Sequence edits to an antibody Fv against a staphylococcal nuclease homologue

The target was a staphylococcal nuclease homologue from Burkholderiales, possibly a single domain of the protein. The site comprised several strands, adjoining loops and part of a helix.

Target: MLSATLLCLVVGISDGDTLTARCGQPGAYEQVKVRIHTIDAPERKQPFGNRSRESLSELCFQQQARIQHLDTDRYGRTVASVECRGKDVAQHQVSTGMAWENMRRDAVTP

Starting Fv: VH: EVKLEESGGGLVQPGGSMKLSCVASGFTFTNYMMNWVRQSPEKGLEWVAEIISLTGLIVTYYAESVKGRFTISSDKSKRSVYLQMNNLRAEDTGIYFCSLIGKIGDYWGQGTLVTVSS VL: QAVVTQESALTTSPGETVTLTCRSSTGAITDDDVVNWVQEKPDHLFTGLIGGTYHRFPGVPARFSGSLIGDKAALTITGAQTDDEAIYFCALLIGDHWVFGGGTKLTVL

Folding the sequences together gives this model.
Amino acid sequence: MLSATLLCLVVGISDGDTLTARCGQPGAYEQVKVRIHTIDAPERKQPFGNRSRESLSELCFQQQARIQHLDTDRYGRTVASVECRGKDVAQHQVSTGMAWENMRRDAVTP
Amino acid sequence: EVKLEESGGGLVQPGGSMKLSCVASGFTFTNYMMNWVRQSPEKGLEWVAEIISLTGLIVTYYAESVKGRFTISSDKSKRSVYLQMNNLRAEDTGIYFCSLIGKIGDYWGQGTLVTVSS
Amino acid sequence: QAVVTQESALTTSPGETVTLTCRSSTGAITDDDVVNWVQEKPDHLFTGLIGGTYHRFPGVPARFSGSLIGDKAALTITGAQTDDEAIYFCALLIGDHWVFGGGTKLTVL
Repeated sequence: MLSATLLCLVVGISDGDTLTARCGQPGAYEQVKVRIHTIDAPERKQPFGNRSRESLSELCFQQQARIQHLDTDRYGRTVASVECRGKDVAQHQVSTGMAWENMRRDAVTP
Repeated sequence: EVKLEESGGGLVQPGGSMKLSCVASGFTFTNYMMNWVRQSPEKGLEWVAEIISLTGLIVTYYAESVKGRFTISSDKSKRSVYLQMNNLRAEDTGIYFCSLIGKIGDYWGQGTLVTVSS
Repeated sequence: QAVVTQESALTTSPGETVTLTCRSSTGAITDDDVVNWVQEKPDHLFTGLIGGTYHRFPGVPARFSGSLIGDKAALTITGAQTDDEAIYFCALLIGDHWVFGGGTKLTVL
């Protein structure tokens, strides 16, 4: 269901806007690759890419995350809002300068 | 000073059953990812099972070679994770380790030997 | 089914940089994969070093780093020490299963 909030354990960080989680819910528990909604982060090889990844890692790696599925892209990746340590991850990354806001996946922002 | 201690290993005949225990200390046992991994000369390290405990949810995974025969479970009040092994085969012989992956690190116990032999 | 392959043995000297690799039979290891690295010292003393391909666990010395190089995952020890002599395993998360490599015996001499 689109608005379902999953409880997950973050097991991998690819860059500052993408993580891998193992999530639990009836009938759908598995590893998911999550693109964090509304932000773009530098690629790991680009300027500040490593710092952006490390910021996400410090906040989320091996932490329980609340993940609200918003969309699935045409390649099957989950686009979601993510909360780690009680903080909205997109807001954290933008407010600390580790990512910029990208509203292009659009339709869910009030 | 996270410590993990496995127990319950020993000698068992093919077709028998055995239950392994892993007791954790020095760790707040709330949200965790625990694994059973076994080591043998023939196959090296082989992942066996995983239990992920989240607030309100328990999720388990099994290697294909043990699915249907082994059950991983936990008891938070005893800070313990268990591996119930049924219908044991010679190829299940090995040293069984529990490991805890969490915020504070990836910790392993000392192992408990399981020998499946006639 | 999936096989994870590591160098069987590597030799280095104190102060040198050494890189251990981890290859998957299922294809290139990319940022979509999750790789963990574990050190085994004598009497089955296992210590996790790296999780999530890049994340050094708390207490692991800064000389250990995880990365991707070409199609492989890599563990690099920058400035090897004699007490780094050990067996190093990678584990790759494929689907919902972990698959361990065969381990690399690192000799520091």

All structures and binding outcomes here were computed predictions, not measurements. Numbering runs sequentially along each chain; Fv residues are marked heavy or light, and all others belong to the target. Each candidate was compared with the parent sequence, the best design up to that point.

Candidate 1. Heavy E50T/light L93N altered CDR-H2 and CDR-L3 of the starting Fv, which had no reliable pose and hence no assignable contacts. The interface was predicted to bind worse. The pose remained uncertain, offering no explanation, and the edits were dropped.

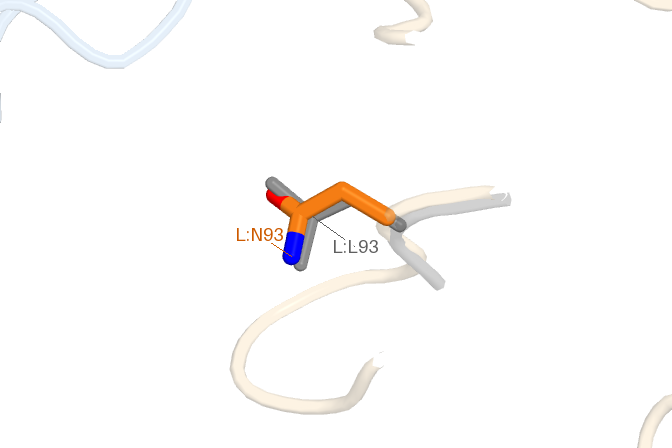
Light L93N with the old binder overlaid on the new pose and no target residue nearby (throughout, old side chain gray, new orange, target residues blue). Each close-up shows one of several predicted models, with close polar atoms joined by dashes; the text counts only contacts that most of the models share.

Candidate 2. Light G52A/F57L changed CDR-L2, again without known contacts. Modelled recognition of the target was poorer. No dependable pose emerged to show why, and the parent sequence stood.

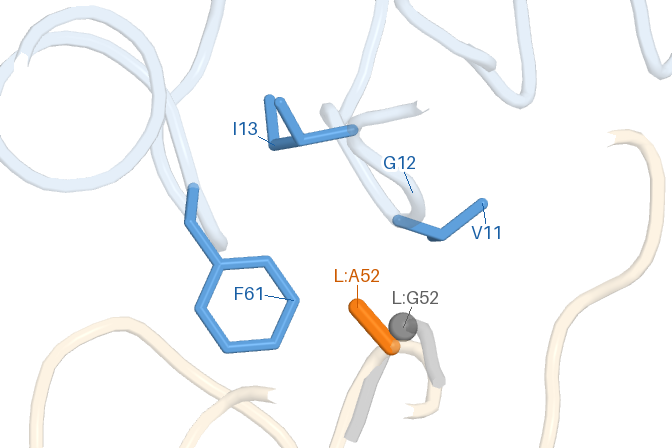
Light G52A with target V11, G12, I13 and F61.

Candidate 3. Heavy M33Q/light D31N placed amides in CDR-H1 and CDR-L1 of the still unplaced Fv. Predicted binding was higher, and both edits were kept. A defined pose appeared: heavy Q33 lay against target L9 and hydrogen-bonded to Q62, while light N31 formed backbone hydrogen bonds with target S14. Either amide could have helped fix the orientation.

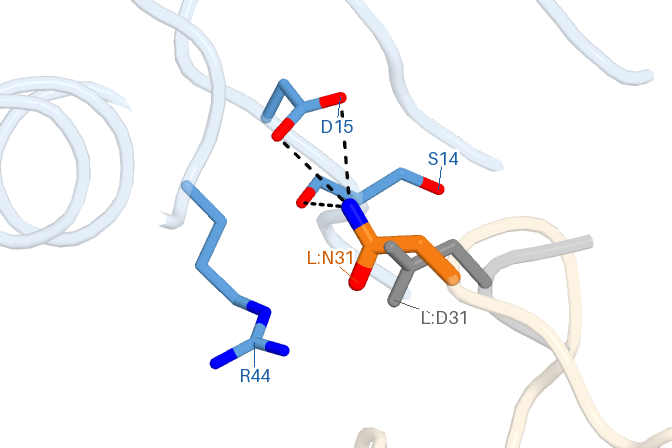
Light D31N with target S14, D15 and R44.

Candidate 4. Heavy L57Q replaced a CDR-H2 leucine resting on target L7, G24 and Q25. The interface was predicted to bind better, and the edit was carried forward. Glutamine retained the L7 contact and hydrogen-bonded to the G24 backbone, although heavy E50 lost its packing on target R22. A polar tip probably suited the loop's available backbone better than a hydrocarbon.

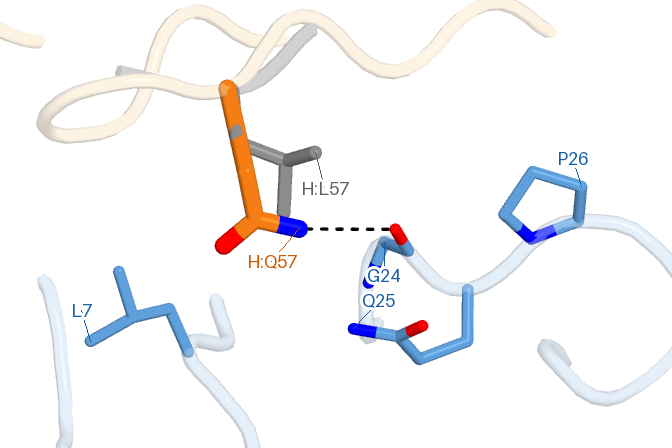
Heavy L57Q with target L7, G24, Q25 and P26.

Candidate 5. In heavy L54V/light Y54N, the original leucine covered target L7, C8, L9 and Q64, and the tyrosine contacted R44 and R53, hydrogen-bonding to the former. Predicted recognition was much poorer, and the pair was discarded. The pose became unreliable, perhaps because the shorter side chains could not reach these surfaces.

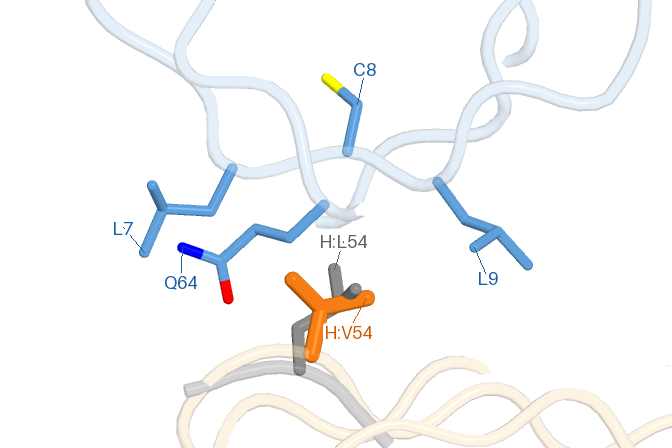
Heavy L54V with target L7, C8, L9 and Q64.

Candidate 6. Light N31E/L93Y changed the asparagine bonded to target S14 and the leucine lying on R22 and Q31. Computed binding was far lower, so neither edit was kept. No pose could be trusted. Both replacements were larger and may have fitted poorly, but their effects were not separated.

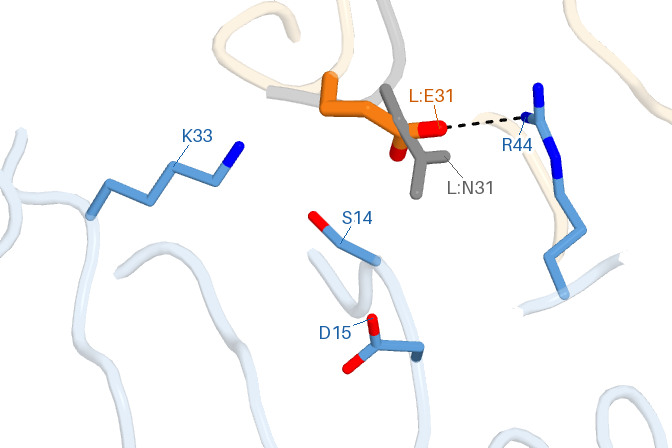
Light N31E with target S14, D15, K33 and R44.

Candidate 7. Light D32S/G52H replaced an aspartate against target K33 and a glycine grazing V11, G12, I13 and F61. The interface was predicted to bind much worse, and the parent sequence stood. The Fv had no settled placement; removing an acid beside lysine or adding bulk near the strand could have been responsible.

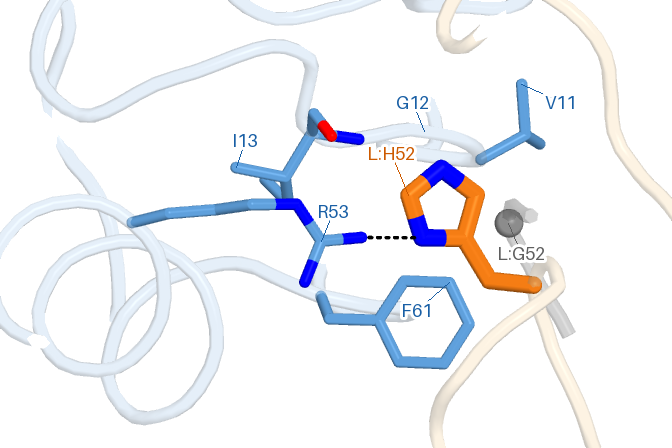
Light G52H with target V11, G12, I13, R53 and F61.

Candidate 8. In heavy V59A/light L93W, the valine had touched target G24 and Y29, and the leucine R22 and Q31. Modelled recognition was far poorer, and the edits were dropped. Alanine met G27 and Y29, while tryptophan lay on R22 and hydrogen-bonded to Q31. Heavy I52 left target L9 and heavy T55 lost its backbone bond to Q64, suggesting an unfavorable shift of CDR-H2.

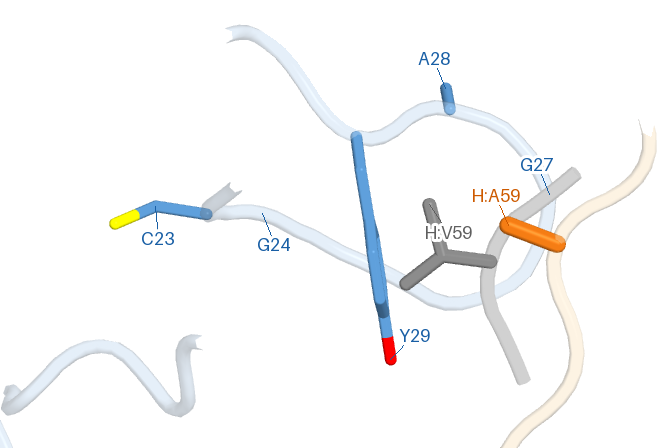
Heavy V59A with target C23, G24, G27, A28 and Y29.

Candidate 9. Light Y54S removed the ring that lay against target R44 and R53 and hydrogen-bonded to R44. Predicted binding was lower, and tyrosine was retained. Serine hydrogen-bonded to R53, and light N31 to target R44, but these bonds apparently could not replace aromatic packing against the arginines.

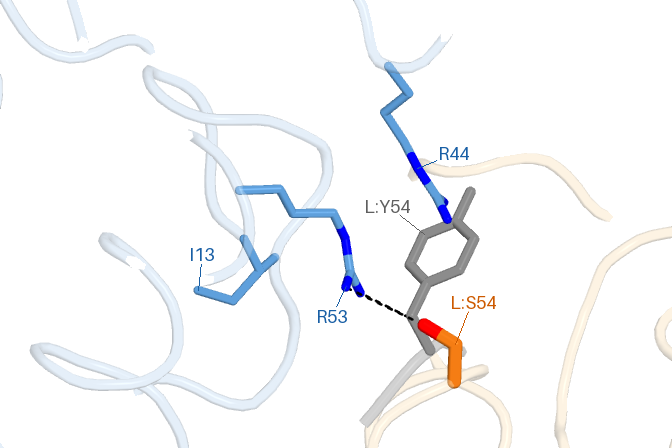
Light Y54S with target I13, R44 and R53.

Candidate 10. Heavy L54I/K103Y changed the leucine on target L7, C8, L9 and Q64 and a CDR-H3 lysine salt-bridged to E58 but close to the like-charged R85. The interface was predicted to bind far worse, and the pair was rejected. Isoleucine kept the same partners, while tyrosine merely rested on E58. Light N31 and Y54 lost hydrogen bonds to target S14 and R44, so altered side-chain shape may have disturbed the wider fit.

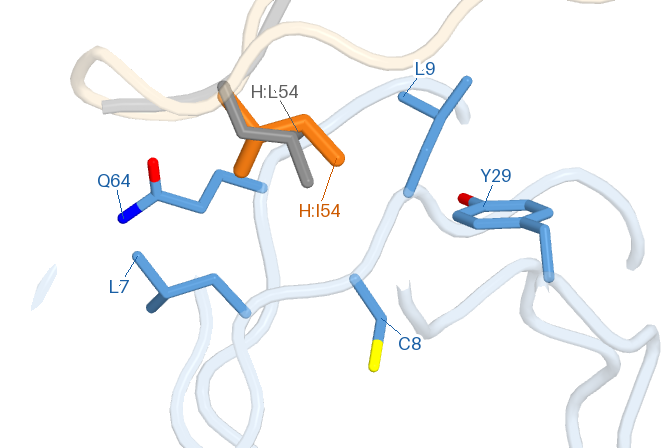
Heavy L54I with target L7, C8, L9, Y29 and Q64.

Candidate 11. Heavy I52M/light G95A replaced an isoleucine against target L9 and R22 and a CDR-L3 glycine skimming R22 and Q31. Computed recognition was much poorer, and neither edit was kept. The pose was no longer dependable, possibly because methionine packed differently or alanine restricted the loop.

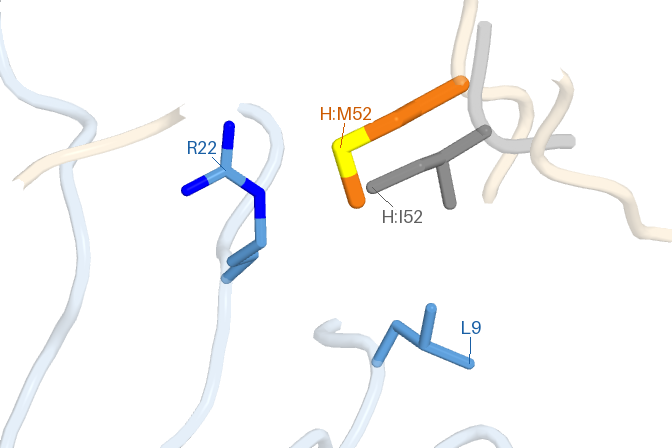
Heavy I52M overlaid on the parent pose, with target L9 and R22.

Candidate 12. Heavy I101N/I104Q changed CDR-H3 isoleucines, the first scarcely reaching target Q62 and the second lacking a persistent partner. Predicted binding was higher, and both edits entered the parent sequence. The contacts were essentially unchanged and did not explain the gain; polar residues may simply have suited these little-engaged positions.

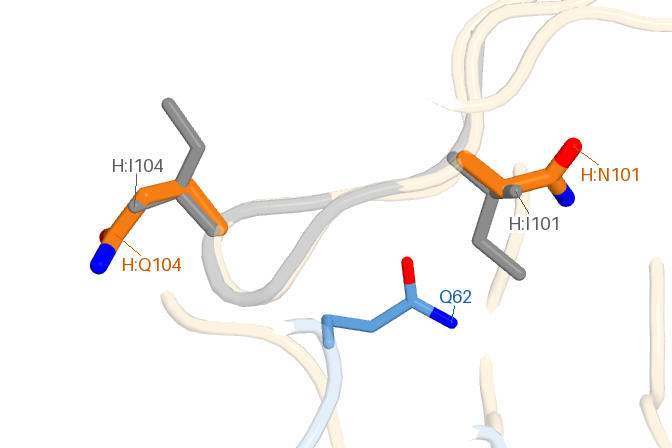
Heavy I101N/I104Q with target Q62.

Candidate 13. In light G52Y/Y54L, the glycine had brushed target V11, G12 and F61, and the tyrosine had contacted R44 and R53. The interface was predicted to bind worse, and the edits were dropped. The new tyrosine met G12, I13, R53 and F61 and hydrogen-bonded to S57; leucine touched both arginines without the R44 hydrogen bond. Light V34 and H55 lost target V11 and F61, respectively, suggesting that the added ring displaced its neighbors.

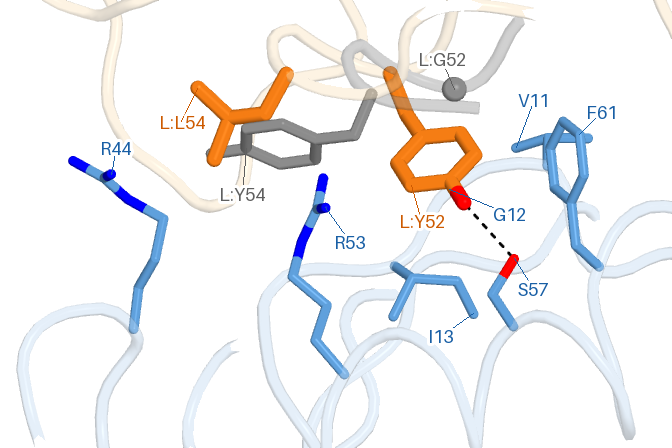
Light G52Y/Y54L with target V11, G12, I13, R44, R53, S57 and F61.

Candidate 14. Light G52L/D96N altered the same glycine and an aspartate whose backbone hydrogen-bonded to target R22. Modelled recognition was far poorer, and the parent sequence stood. No reliable pose remained. Bulk at light position 52 was again a plausible cause, though never tested alone.

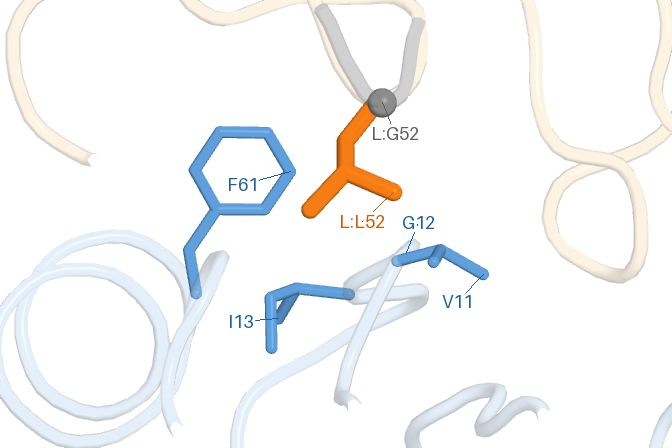
Light G52L overlaid on the parent pose, with target V11, G12, I13 and F61.

Candidate 15. Heavy K103N/light N31D replaced the lysine near target E58 and R85 and returned the asparagine touching S14 and R44 to its starting aspartate. Predicted binding was higher, and both edits were kept. Heavy N103 hydrogen-bonded to the backbone of target S57 and F61, and light D31 formed a salt bridge with R44. The new charge pair, or relief of repulsion from R85, may have accounted for the gain.

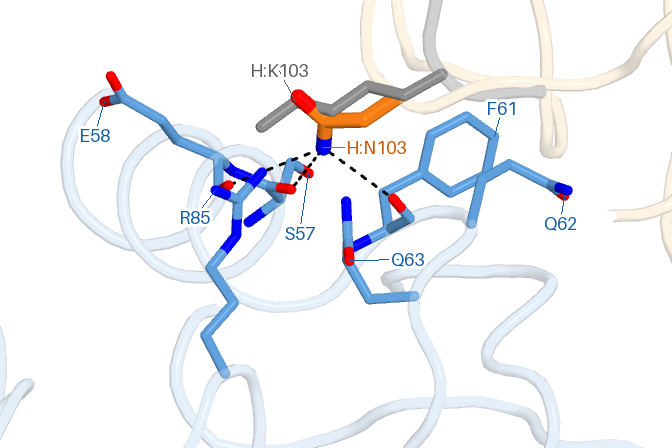
Heavy K103N with target S57, E58, F61, Q62, Q63 and R85.

Candidate 16. Heavy N103K/light I94Y reversed the asparagine bonded to target S57 and F61 and enlarged a CDR-L3 residue with no lasting contact. The interface was predicted to bind about as well, and the parent sequence was retained. Lysine regained both the E58 salt bridge and its proximity to R85, which may have offset each other; tyrosine only grazed Q31.

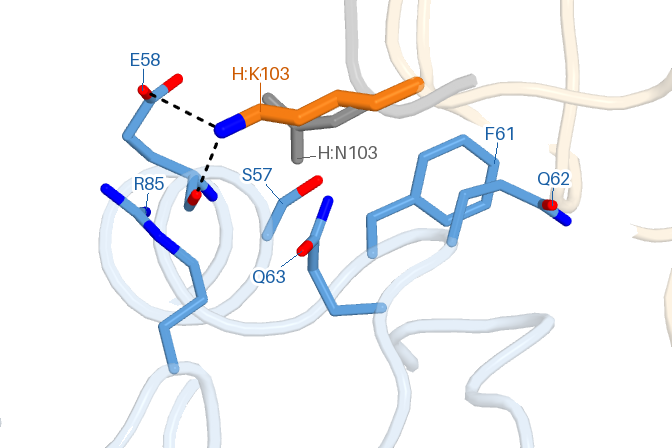
Heavy N103K with target S57, E58, F61, Q62, Q63 and R85.

Candidate 17. Light F57Y/D96T changed a phenylalanine against target F61 and an aspartate now only brushing R22 and Y29. Modelled recognition was intact but no better, so the edits were not adopted. Tyrosine preserved the F61 contact and threonine touched E30, suggesting tolerance at both positions.

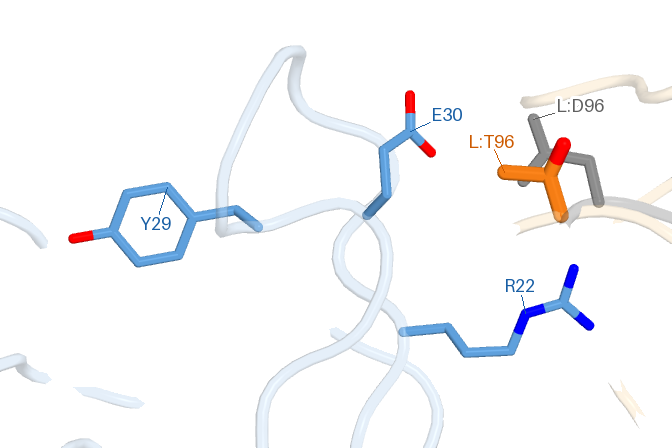
Light D96T with target R22, Y29 and E30.

Candidate 18. Light I94Y alone replaced the isoleucine that had no regular target partner. Predicted binding was steady, and the edit was not kept. Tyrosine also stayed unengaged, although heavy-chain contacts around target Q62 rearranged. This implied that heavy N103K had been roughly neutral in candidate 16, and thus that light N31D probably supplied the gain in candidate 15.

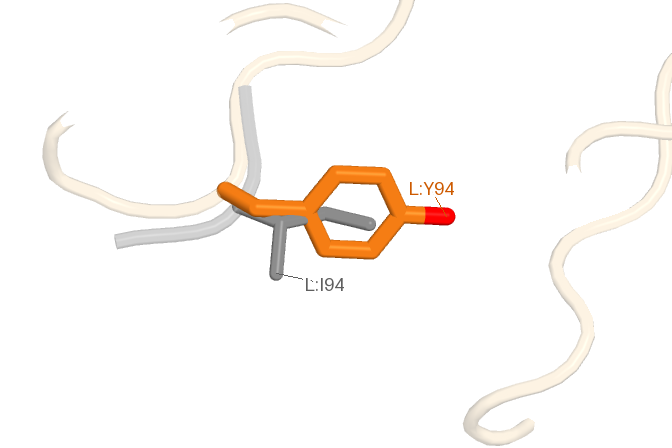
Light I94Y, with no target residue near enough to be drawn.

Candidate 15 was the best design overall, with a confident pose and predicted binding far above that of the starting Fv. It carried heavy M33Q/L57Q/I101N/K103N/I104Q, with the light chain back at its starting sequence.

Final Fv: VH: EVKLEESGGGLVQPGGSMKLSCVASGFTFTNYQMNWVRQSPEKGLEWVAEIISLTGQIVTYYAESVKGRFTISSDKSKRSVYLQMNNLRAEDTGIYFCSLNGNQGDYWGQGTLVTVSS VL: QAVVTQESALTTSPGETVTLTCRSSTGAITDDDVVNWVQEKPDHLFTGLIGGTYHRFPGVPARFSGSLIGDKAALTITGAQTDDEAIYFCALLIGDHWVFGGGTKLTVL

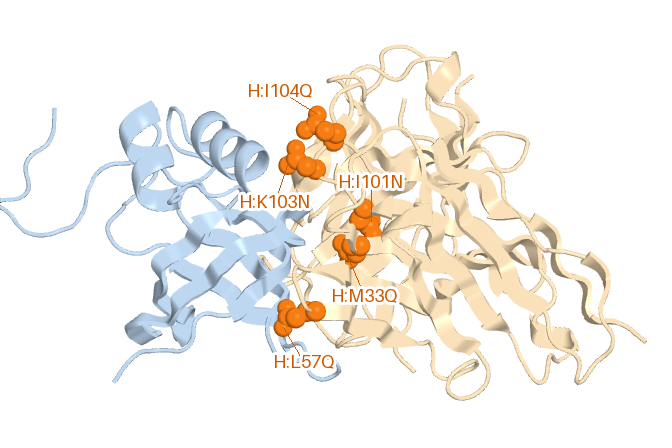
The final complex, with the target pale blue, the Fv pale orange and side chains differing from the start shown as orange spheres.

The predictions favored hydrophobic packing on the target strands, with heavy I52 on L9, heavy L54 on C8 and light V34 on V11, bordered by neutral hydrogen-bonding groups: heavy Q33 and N101 at Q62, heavy T55 at Q64, and heavy Q57 at G24 and Y29. Basic target residues were matched by acids, R22 by heavy E50, K33 by light D32 and R44 by light D31. Aromatic rings suited light position 54, against target R44, and light position 57, against F61. Polar residues were favored in CDR-H3, where heavy position 103 accepted asparagine or lysine.

The predictions disfavored losing the light Y54 ring and, on the evidence of paired edits only, enlarging light G52 or G95, placing aromatics at light L93, or reshaping heavy I52 and L54. Added contacts were not enough where they came at the expense of existing ones.